A nanobody against a DUF2849 domain-containing protein

The site on this DUF2849 domain-containing protein from a Rhodospirillaceae bacterium posed a mixed chemical problem. Nonpolar side chains, exposed backbone groups and an arginine were spread over loops, strands and helices, and one nanobody surface had to accommodate them all. The structures and binding effects described here were computed, and none was measured.

Target sequence: MSIRTSRIPAENTAQAITANRLSDGSVIYLTAKDNWSERIEDCQSAPDPQAAKVLLHQAQRHAANGHVVGPYLFKIEHENGTPVALGRREIIRTRGPSVGTDLKRPI

Starting nanobody: QVQLQESGGGLVQAGGSLRLSCAASGTIGRINYMGWYRQAPGKERELVASIFRDSNINYADSVKGRFTISRDNAKNTVYLQMNSLKPEDTAVYYCAVATPRRGYPRSLNVYWGQGTQVTVSS

Predicted complex (target, then binder):
Amino acid sequence: MSIRTSRIPAENTAQAITANRLSDGSVIYLTAKDNWSERIEDCQSAPDPQAAKVLLHQAQRHAANGHVVGPYLFKIEHENGTPVALGRREIIRTRGPSVGTDLKRPI
Amino acid sequence: QVQLQESGGGLVQAGGSLRLSCAASGTIGRINYMGWYRQAPGKERELVASIFRDSNINYADSVKGRFTISRDNAKNTVYLQMNSLKPEDTAVYYCAVATPRRGYPRSLNVYWGQGTQVTVSS
């Protein structure tokens, strides 16, 4: 049983779903429209553990259909109403390559 | 770079069995995902069975109880045992493998095989 309690649900923290798109391996986030976006800002927020269970079950149906790989819950907070990832691994996942800010090499 | 080689397809009578194999070779790191897909003429490619990591197995409803996916980690090979075959199982079967993408945490490289034909005659 987790020592951390989920009873701090409205304090800017919540959970969302991420996975990989099978077609190209991209990092994607489950949206409120029951589709996927590469932008974390579009993710569906689950503010409490029950909502998180529902969201995870929804995401697992997408995996069963073969469109996405490995859906899981991760923690987010809202910064000026915009979801942002919590934890270094999930923050890095949203930013792309770890070695630089240049996502496209100039010639 | 990962190369995939499917084998085991062919022509079989309804009610028969086939075992498909997909061997991954090349510069292989950790394999996060292995799956079988199929595409019949005029239809979209659909999931048949998959293994995520070593424990999360999924099957299409149309094949549950008839098909079994397994993997041999030492050989980097995924198998699809296909029993009680029906004419509706006729399709080209594709192997898909996903590995971690270097420099992009949690992103994956996805590789597809060229496909193997399965034809189930009535």
């Amino acid at each position: 049983m987790s020592i951390r309690t989920s009873r701090i649900p409205a304090e800017n923290t919540a959970q969302a779903i991420t996975a990989n798109r099978l077609s190209d391996g991209s990092v994607i986030y489950l949206t409120a429209k029951d589709n996927w976006s590469e932008r974390i800002e579009d993710c569906q927020s689950a503010p409490d553990p029950q909502a998180a269970k529902v969201l995870l079950h929804q995401a697992q149906r997408h995996a069963a259909n073969g469109h996405v790989v490995g859906p899981y819950l991760f923690k987010i907070e809202h910064e000026n109403g915009t979801p942002v990832a919590l934890g270094r691994r999930e923050i890095i996942r949203t930013r792309g390559p770890s070695v630089g800010t240049d996502l496209k090499r100039p010639i | 770079q990962v190369q995939l080689q499917e084998s085991g397809g062919g022509l079989v009578q309804a009610g028969g069995s086939l075992r498909l194999s997909c061997a991954a070779s090349g510069t292989i790191g950790r394999i996060n995902y292995m799956g079988w897909y199929r595409q019949a003429p005029g239809k979209e490619r659909e999931l048949v069975a998959s293994i995520f990591r070593d424990s999360n197995i999924n099957y299409a409803d149309s094949v549950k109880g008839r098909f079994t996916i397994s993997r041999d980690n030492a050989k980097n090979t995924v198998y699809l045992q296909m029993n009680s075959l029906k004419p509706e199982d006729t399709a080209v079967y594709y192997c898909a493998v996903a590995t971690p993408r270097r420099g992009y945490p949690r992103s994956l490289n996805v590789y597809w095989g060229q496909g193997t034909q399965v034809t189930v005659s009535s």

Residues are numbered sequentially along each chain, without an antibody scheme. Initially, the binder's Tyr33, Tyr37 and Trp112 gathered around target Leu22, while its Tyr33 and Phe52 met target Val69. Its CDR3 loop hydrogen-bonded to target Asn20, Gly25 and Arg93.

The first step was Arg106Thr/Leu108Asn, in CDR3. Arg106 had bonded through its backbone to target Asn20 and Arg93 and leaned on the latter, while Leu108 had rested on target Asn20 and shared a backbone hydrogen bond with target Gly25. For this variant, predicted binding deteriorated. No reliable pose emerged, and the two mutations' effects could not be separated.

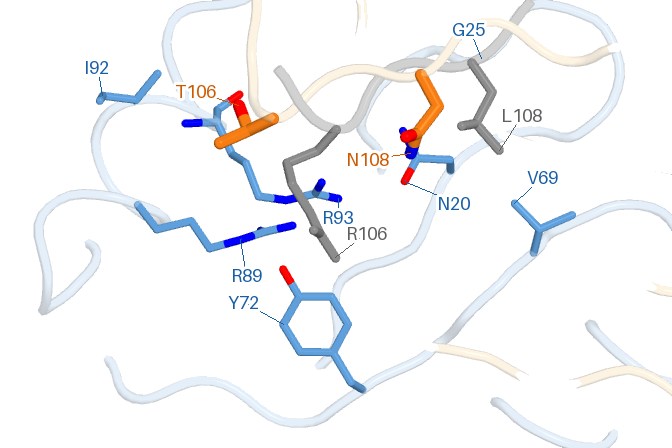
Arg106Thr/Leu108Asn, with old side chains in gray, new ones in orange and target residues, including Asn20, Gly25 and Arg93, in blue. The close-ups each come from a single predicted structure, whose polar contacts are dashed; the description keeps to bonds found in a majority of the models.

Leu108His changed only the leucine lying against target Asn20. Next to the running best, still the starting nanobody, this variant was predicted to bind worse. Its placement was uncertain, but a polar ring may substitute poorly for an aliphatic chain here.

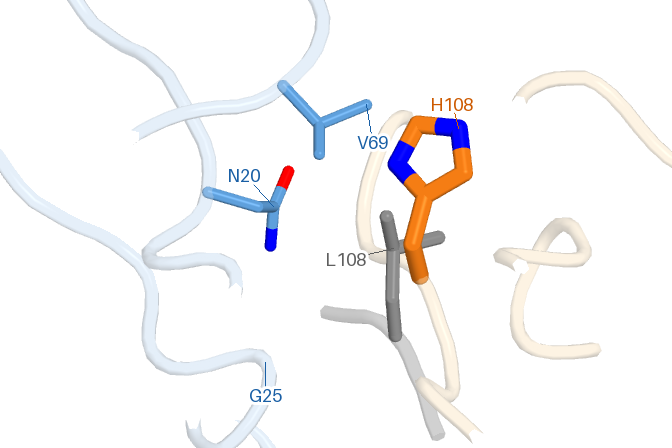
Leu108His with target Asn20, Gly25 and Val69.

Tyr33Asp replaced the CDR1 ring that covered target Leu22 and Val69. The computed call was weaker binding. The complex could not be modelled with confidence, though a short carboxylate would plausibly suit these nonpolar neighbors badly.

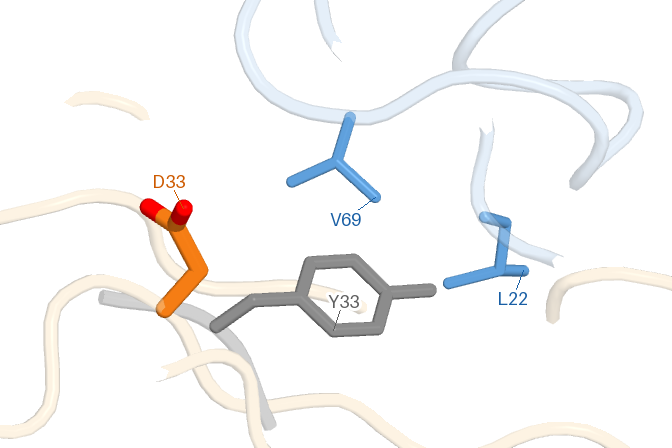
Tyr33Asp with target Leu22 and Val69.

Pro105Ala altered a CDR3 residue that grazed target Val27 and Arg93. The mutation kept predicted affinity about the same and was not retained. Alanine brushed those residues along with target Ile92 and Arg95, suggesting that the proline ring was dispensable at this stage.

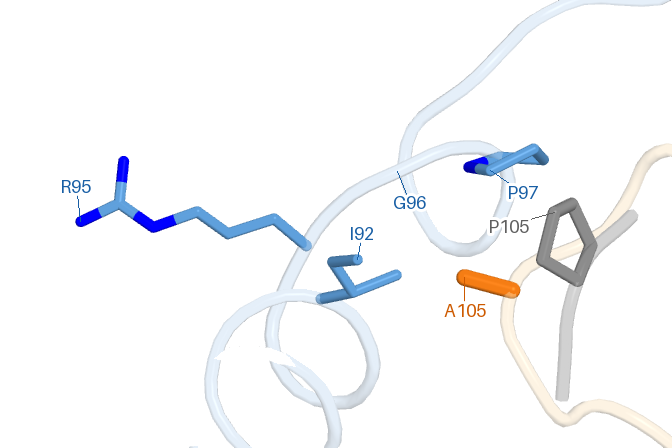
Pro105Ala, with the old binder laid onto the new pose, beside target Ile92, Arg95 and Pro97.

Arg106Gly removed the CDR3 side chain that lay against target Arg93. Its effect on modelled binding was to strengthen it greatly, and the variant became the running best. The pose shifted, and glycine kept the backbone hydrogen bonds to target Asn20 and Arg93. Shedding bulk and positive charge beside an arginine, or gaining backbone freedom, may have let the loop settle more favorably.

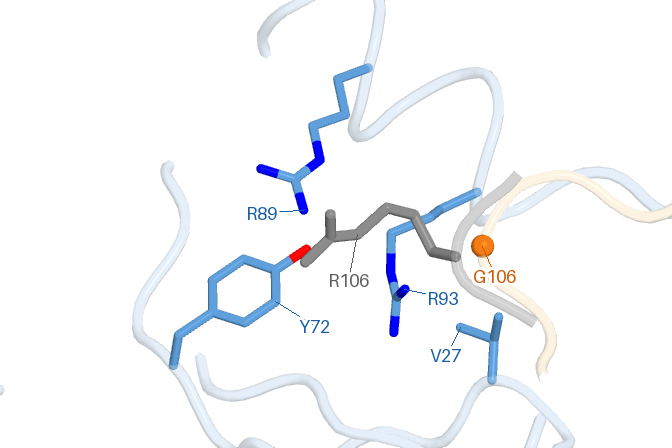
Arg106Gly with target Val27, Tyr72, Arg89 and Arg93.

Pro100Glu changed a CDR3 residue with no lasting target contact. Affinity was estimated to be lower than that of the running best. Glutamate found no steady partner either, but the binder moved, its Leu47 leaving target Gly66 and its Phe52 leaving target Val69. Proline may have helped indirectly by shaping the loop.

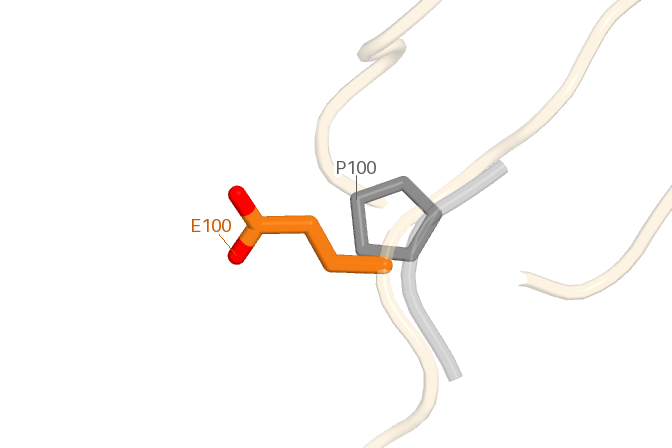
Pro100Glu, with no target residue near enough to be drawn.

Gly106Gln added a side chain where only the backbone had engaged target Asn20 and Arg93. For this variant, binding was expected to deteriorate. Glutamine kept both bonds and leaned on target Arg93, but the pose shifted and binder Pro105 lost its packing against target Ile92. Since glutamine is neutral, charge alone seemed unlikely to explain glycine's advantage.

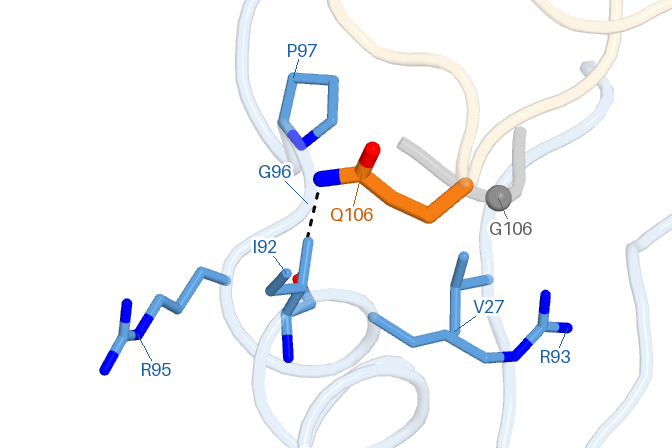
Gly106Gln with target Val27, Ile92 and Arg93.

Ser107Asn enlarged a CDR3 residue that by now only skimmed target Asn20, Gly25, Ser26 and Val27. Next to the running best, the variant was predicted to bind about equally well, and serine stayed. Asparagine added faint contacts with target Gly96 and Pro97, apparently too light to matter.

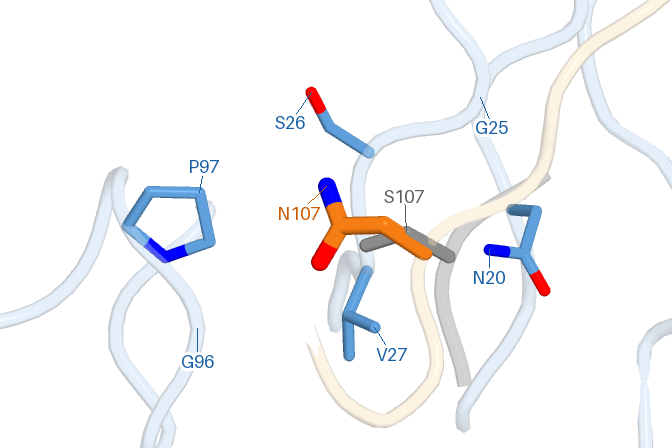
Ser107Asn with target Asn20, Gly25, Ser26, Val27, Gly96 and Pro97.

Pro105Ala/Ser107Asp changed that same serine together with the proline resting on target Ile92. The prediction called this pair worse. Alanine still met target Ile92, while aspartate gained a hydrogen bond to the backbone of target Val27 and a salt bridge to target Arg105. However, the pose shifted, separating binder Leu47 from target Gly66 and binder Phe52 from target Val69. Those losses, or the cost of desolvating a carboxylate, may have outweighed the new bonds.

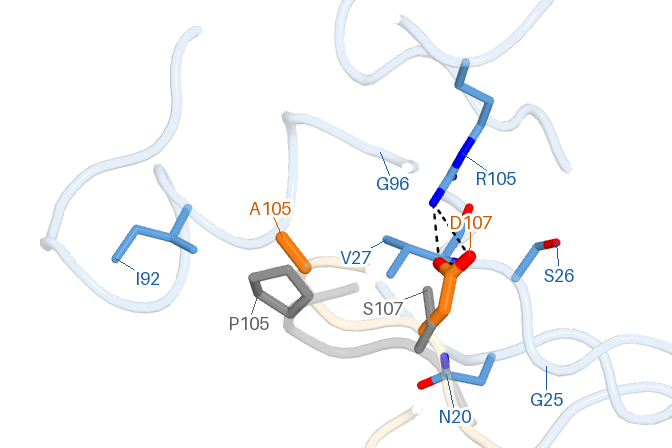
Pro105Ala/Ser107Asp with the target's Val27, Ile92 and Arg105.

Leu108Thr shortened the side chain that covered target Asn20. In the model, it lowered affinity sharply. Threonine preserved the backbone hydrogen bond with target Gly25 but lost the packing. Together with the histidine result, this suggested that leucine's shape and nonpolar surface both mattered.

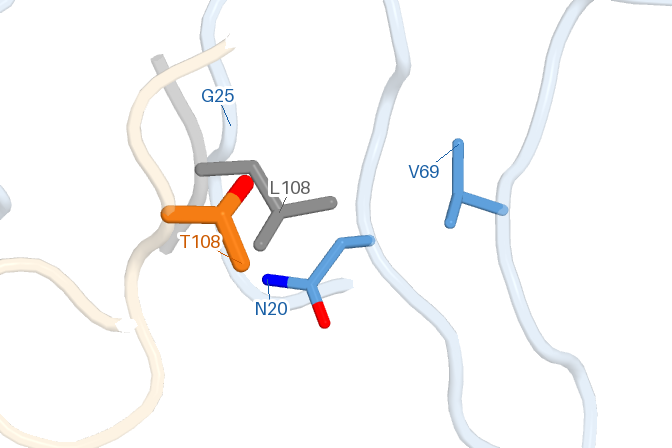
Leu108Thr with target Asn20, Gly25 and Val69.

Gly106Asn placed a short amide on the backbone that bonded to target Asn20 and Arg93. Its predicted effect was to weaken binding greatly. No dependable pose was available to explain this, although it fitted the idea that side chains were poorly tolerated here.

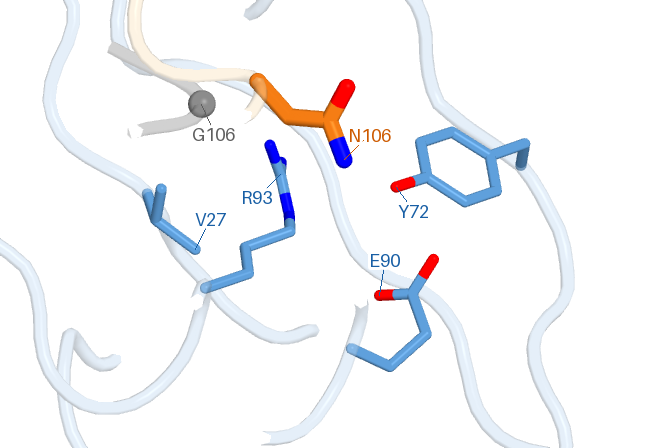
Gly106Asn with target Val27, Tyr72, Glu90 and Arg93.

Asn58Glu/Tyr104Arg changed a CDR2 residue grazing target Ala63 and a CDR3 ring lying on target Pro97. Affinity was estimated to be higher than that of the running best, and both mutations were carried forward. Glutamate brushed target Gln60, and arginine maintained the packing on target Pro97. In the shifted pose, the binder's framework Leu47 traded target Gly66 for Ala63 and gained a backbone hydrogen bond with target Ala64, while binder Arg53 approached the like-charged target Arg93. The new framework contacts may have helped, but neither mutation could be credited alone.

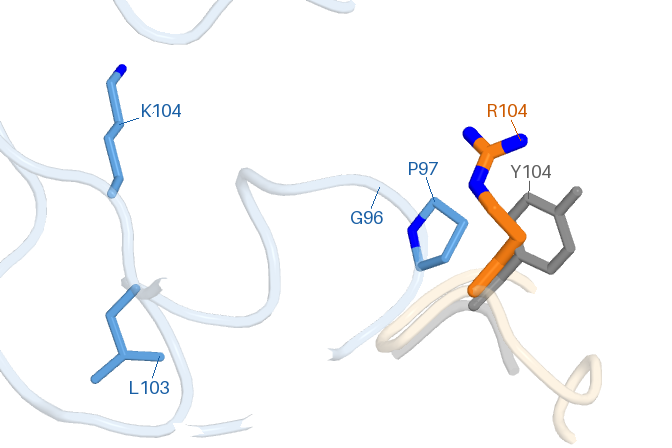
Tyr104Arg with target Gly96, Pro97, Leu103 and Lys104.

Phe52Tyr/Arg101Tyr altered a CDR2 ring resting on target Gly70 and a CDR3 arginine hydrogen-bonded to the backbone of target Asp24. For this variant, computed binding deteriorated markedly. Tyr52 met both Val69 and Gly70 of the target, but Tyr101 made no stable contact, and binder Leu47 left target Ala63. Loss of the arginine's bond was a plausible cause, though the added hydroxyl at position 52 could also have contributed.

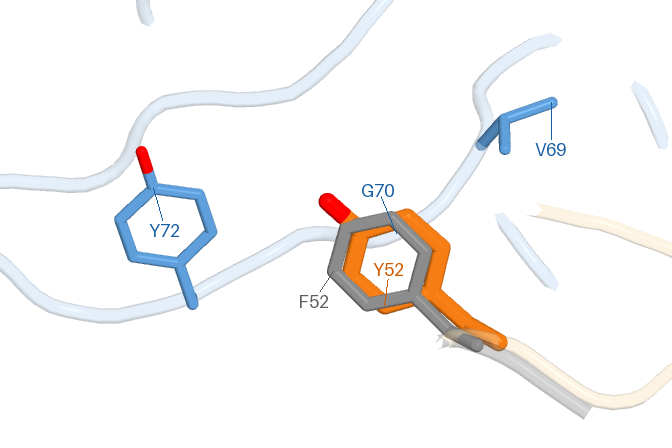
Phe52Tyr with target Val69, Gly70 and Tyr72.

Glu58Ser removed the CDR2 carboxylate that lightly touched target Gln60. Next to the running best, the variant bound about equally well in the model, and glutamate stayed. Serine had no persistent contact, so the earlier gain probably did not depend on a negative charge here.

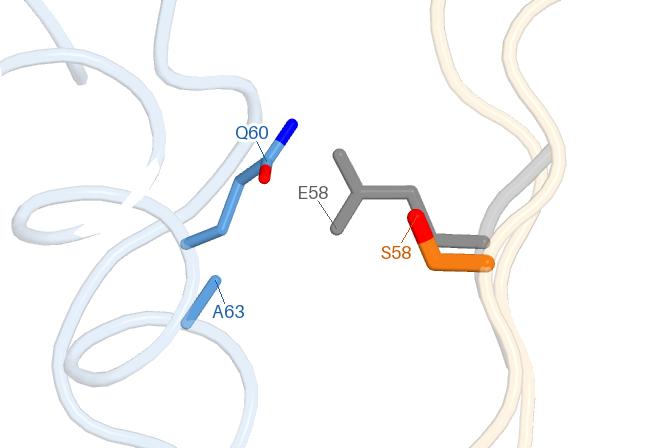
Glu58Ser with target Gln60 and Ala63.

Tyr33Asn/Gly106Arg replaced the ring on target Val69 and the glycine bonded to target Asn20 and Arg93. The computed call was far weaker binding. Asn33 only grazed target Val69. Arg106 kept the backbone bonds, hydrogen-bonded to target Tyr72 and packed against it, but also pressed against the positively charged target Arg89 and Arg93. The pose shifted, and binder Arg53 was no longer near those arginines. Lost aromatic packing and new repulsion may together have outweighed the added contacts.

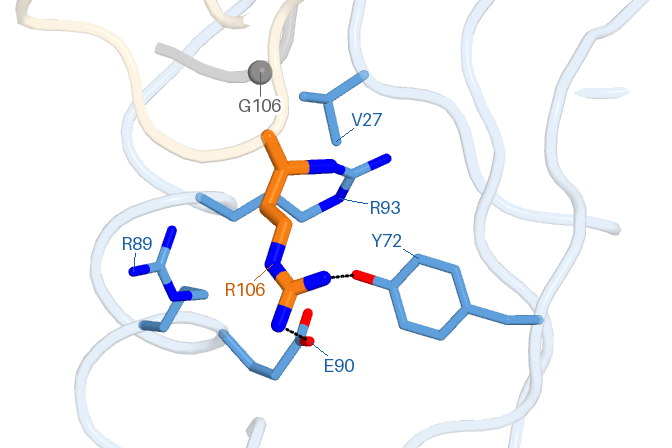
Gly106Arg with target Tyr72, Arg89 and Arg93.

Arg104Val shortened the CDR3 side chain lying along target Pro97. The mutation lowered predicted affinity. Valine scarcely reached the proline, which both tyrosine and arginine had covered, suggesting that this position needed length.

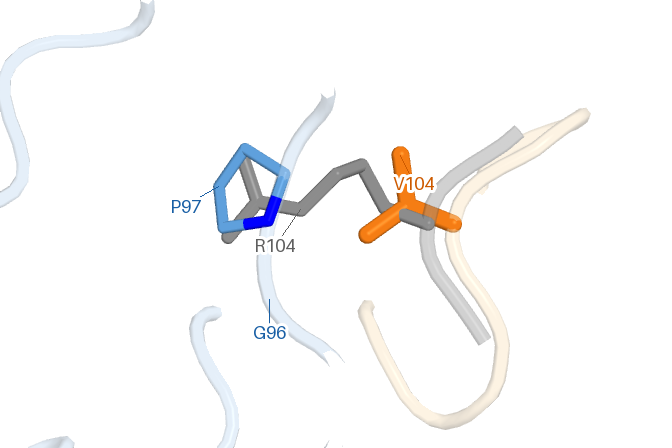
Arg104Val with target Gly96 and Pro97.

Asn56Ser changed a CDR2 residue that had no consistent target contact. Its effect was to strengthen modelled binding, and it was kept. Serine made no steady contact either, so direct interactions did not explain the gain. The pose shifted and took binder Arg53 away from target Arg89 and Arg93, possibly easing repulsion.

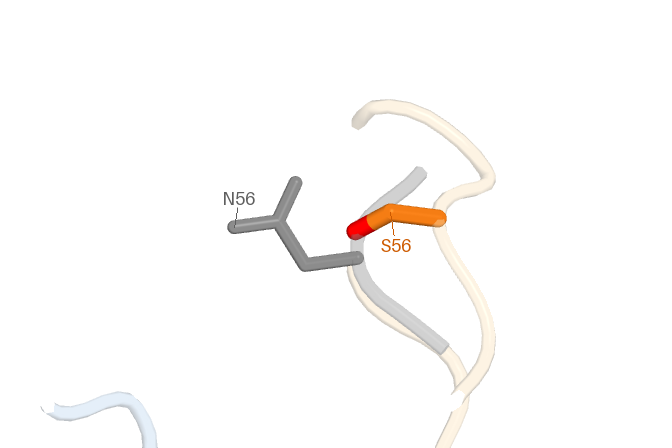
Asn56Ser, with no target residue near enough to be drawn.

The best design overall carried Asn56Ser/Asn58Glu/Tyr104Arg/Arg106Gly. It was predicted to bind far better than the starting nanobody, through a confidently modelled interface.

Final nanobody: QVQLQESGGGLVQAGGSLRLSCAASGTIGRINYMGWYRQAPGKERELVASIFRDSSIEYADSVKGRFTISRDNAKNTVYLQMNSLKPEDTAVYYCAVATPRRGRPGSLNVYWGQGTQVTVSS

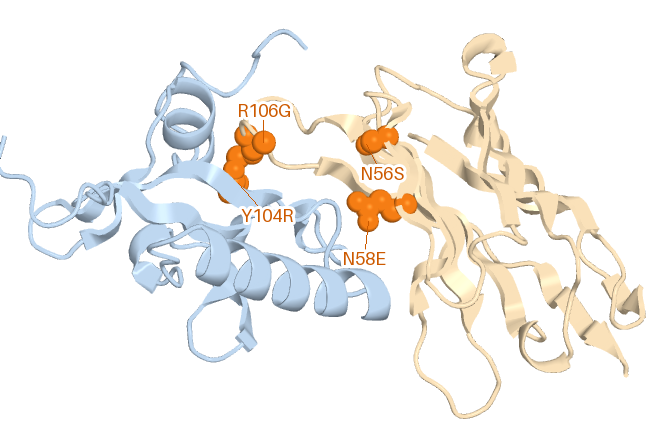
The whole final complex, with the target in pale blue, the binder in pale orange and side chains that differ from the start as orange spheres.

Against this target, the predictions favored a CDR3 that combined backbone hydrogen bonds with well-placed packing. They preferred glycine at binder position 106 for bonding to target Asn20 and Arg93, leucine at 108 against target Asn20, and a long side chain at 104 to reach target Pro97. Binder Arg101 bonded to the backbone of target Asp24, though its contribution was never isolated. Elsewhere, the binder's aromatic Tyr33 and Phe52 covered target Val69, its Tyr37 and Trp112 covered target Leu22, and its Leu47 met target Ala63 and Ala64.

Binder positions 58, 105 and 107 each tolerated the single mutation tried, while proline at 100 and serine at 56 were favored despite lacking steady contacts. The predictions argued against adding a side chain at 106, placing polar residues at 108 or short polar ones at 33, and, more tentatively, bringing positive charge near target Arg89 and Arg93. Extra hydrogen bonds or a salt bridge did not guarantee better predicted binding when established packing was lost.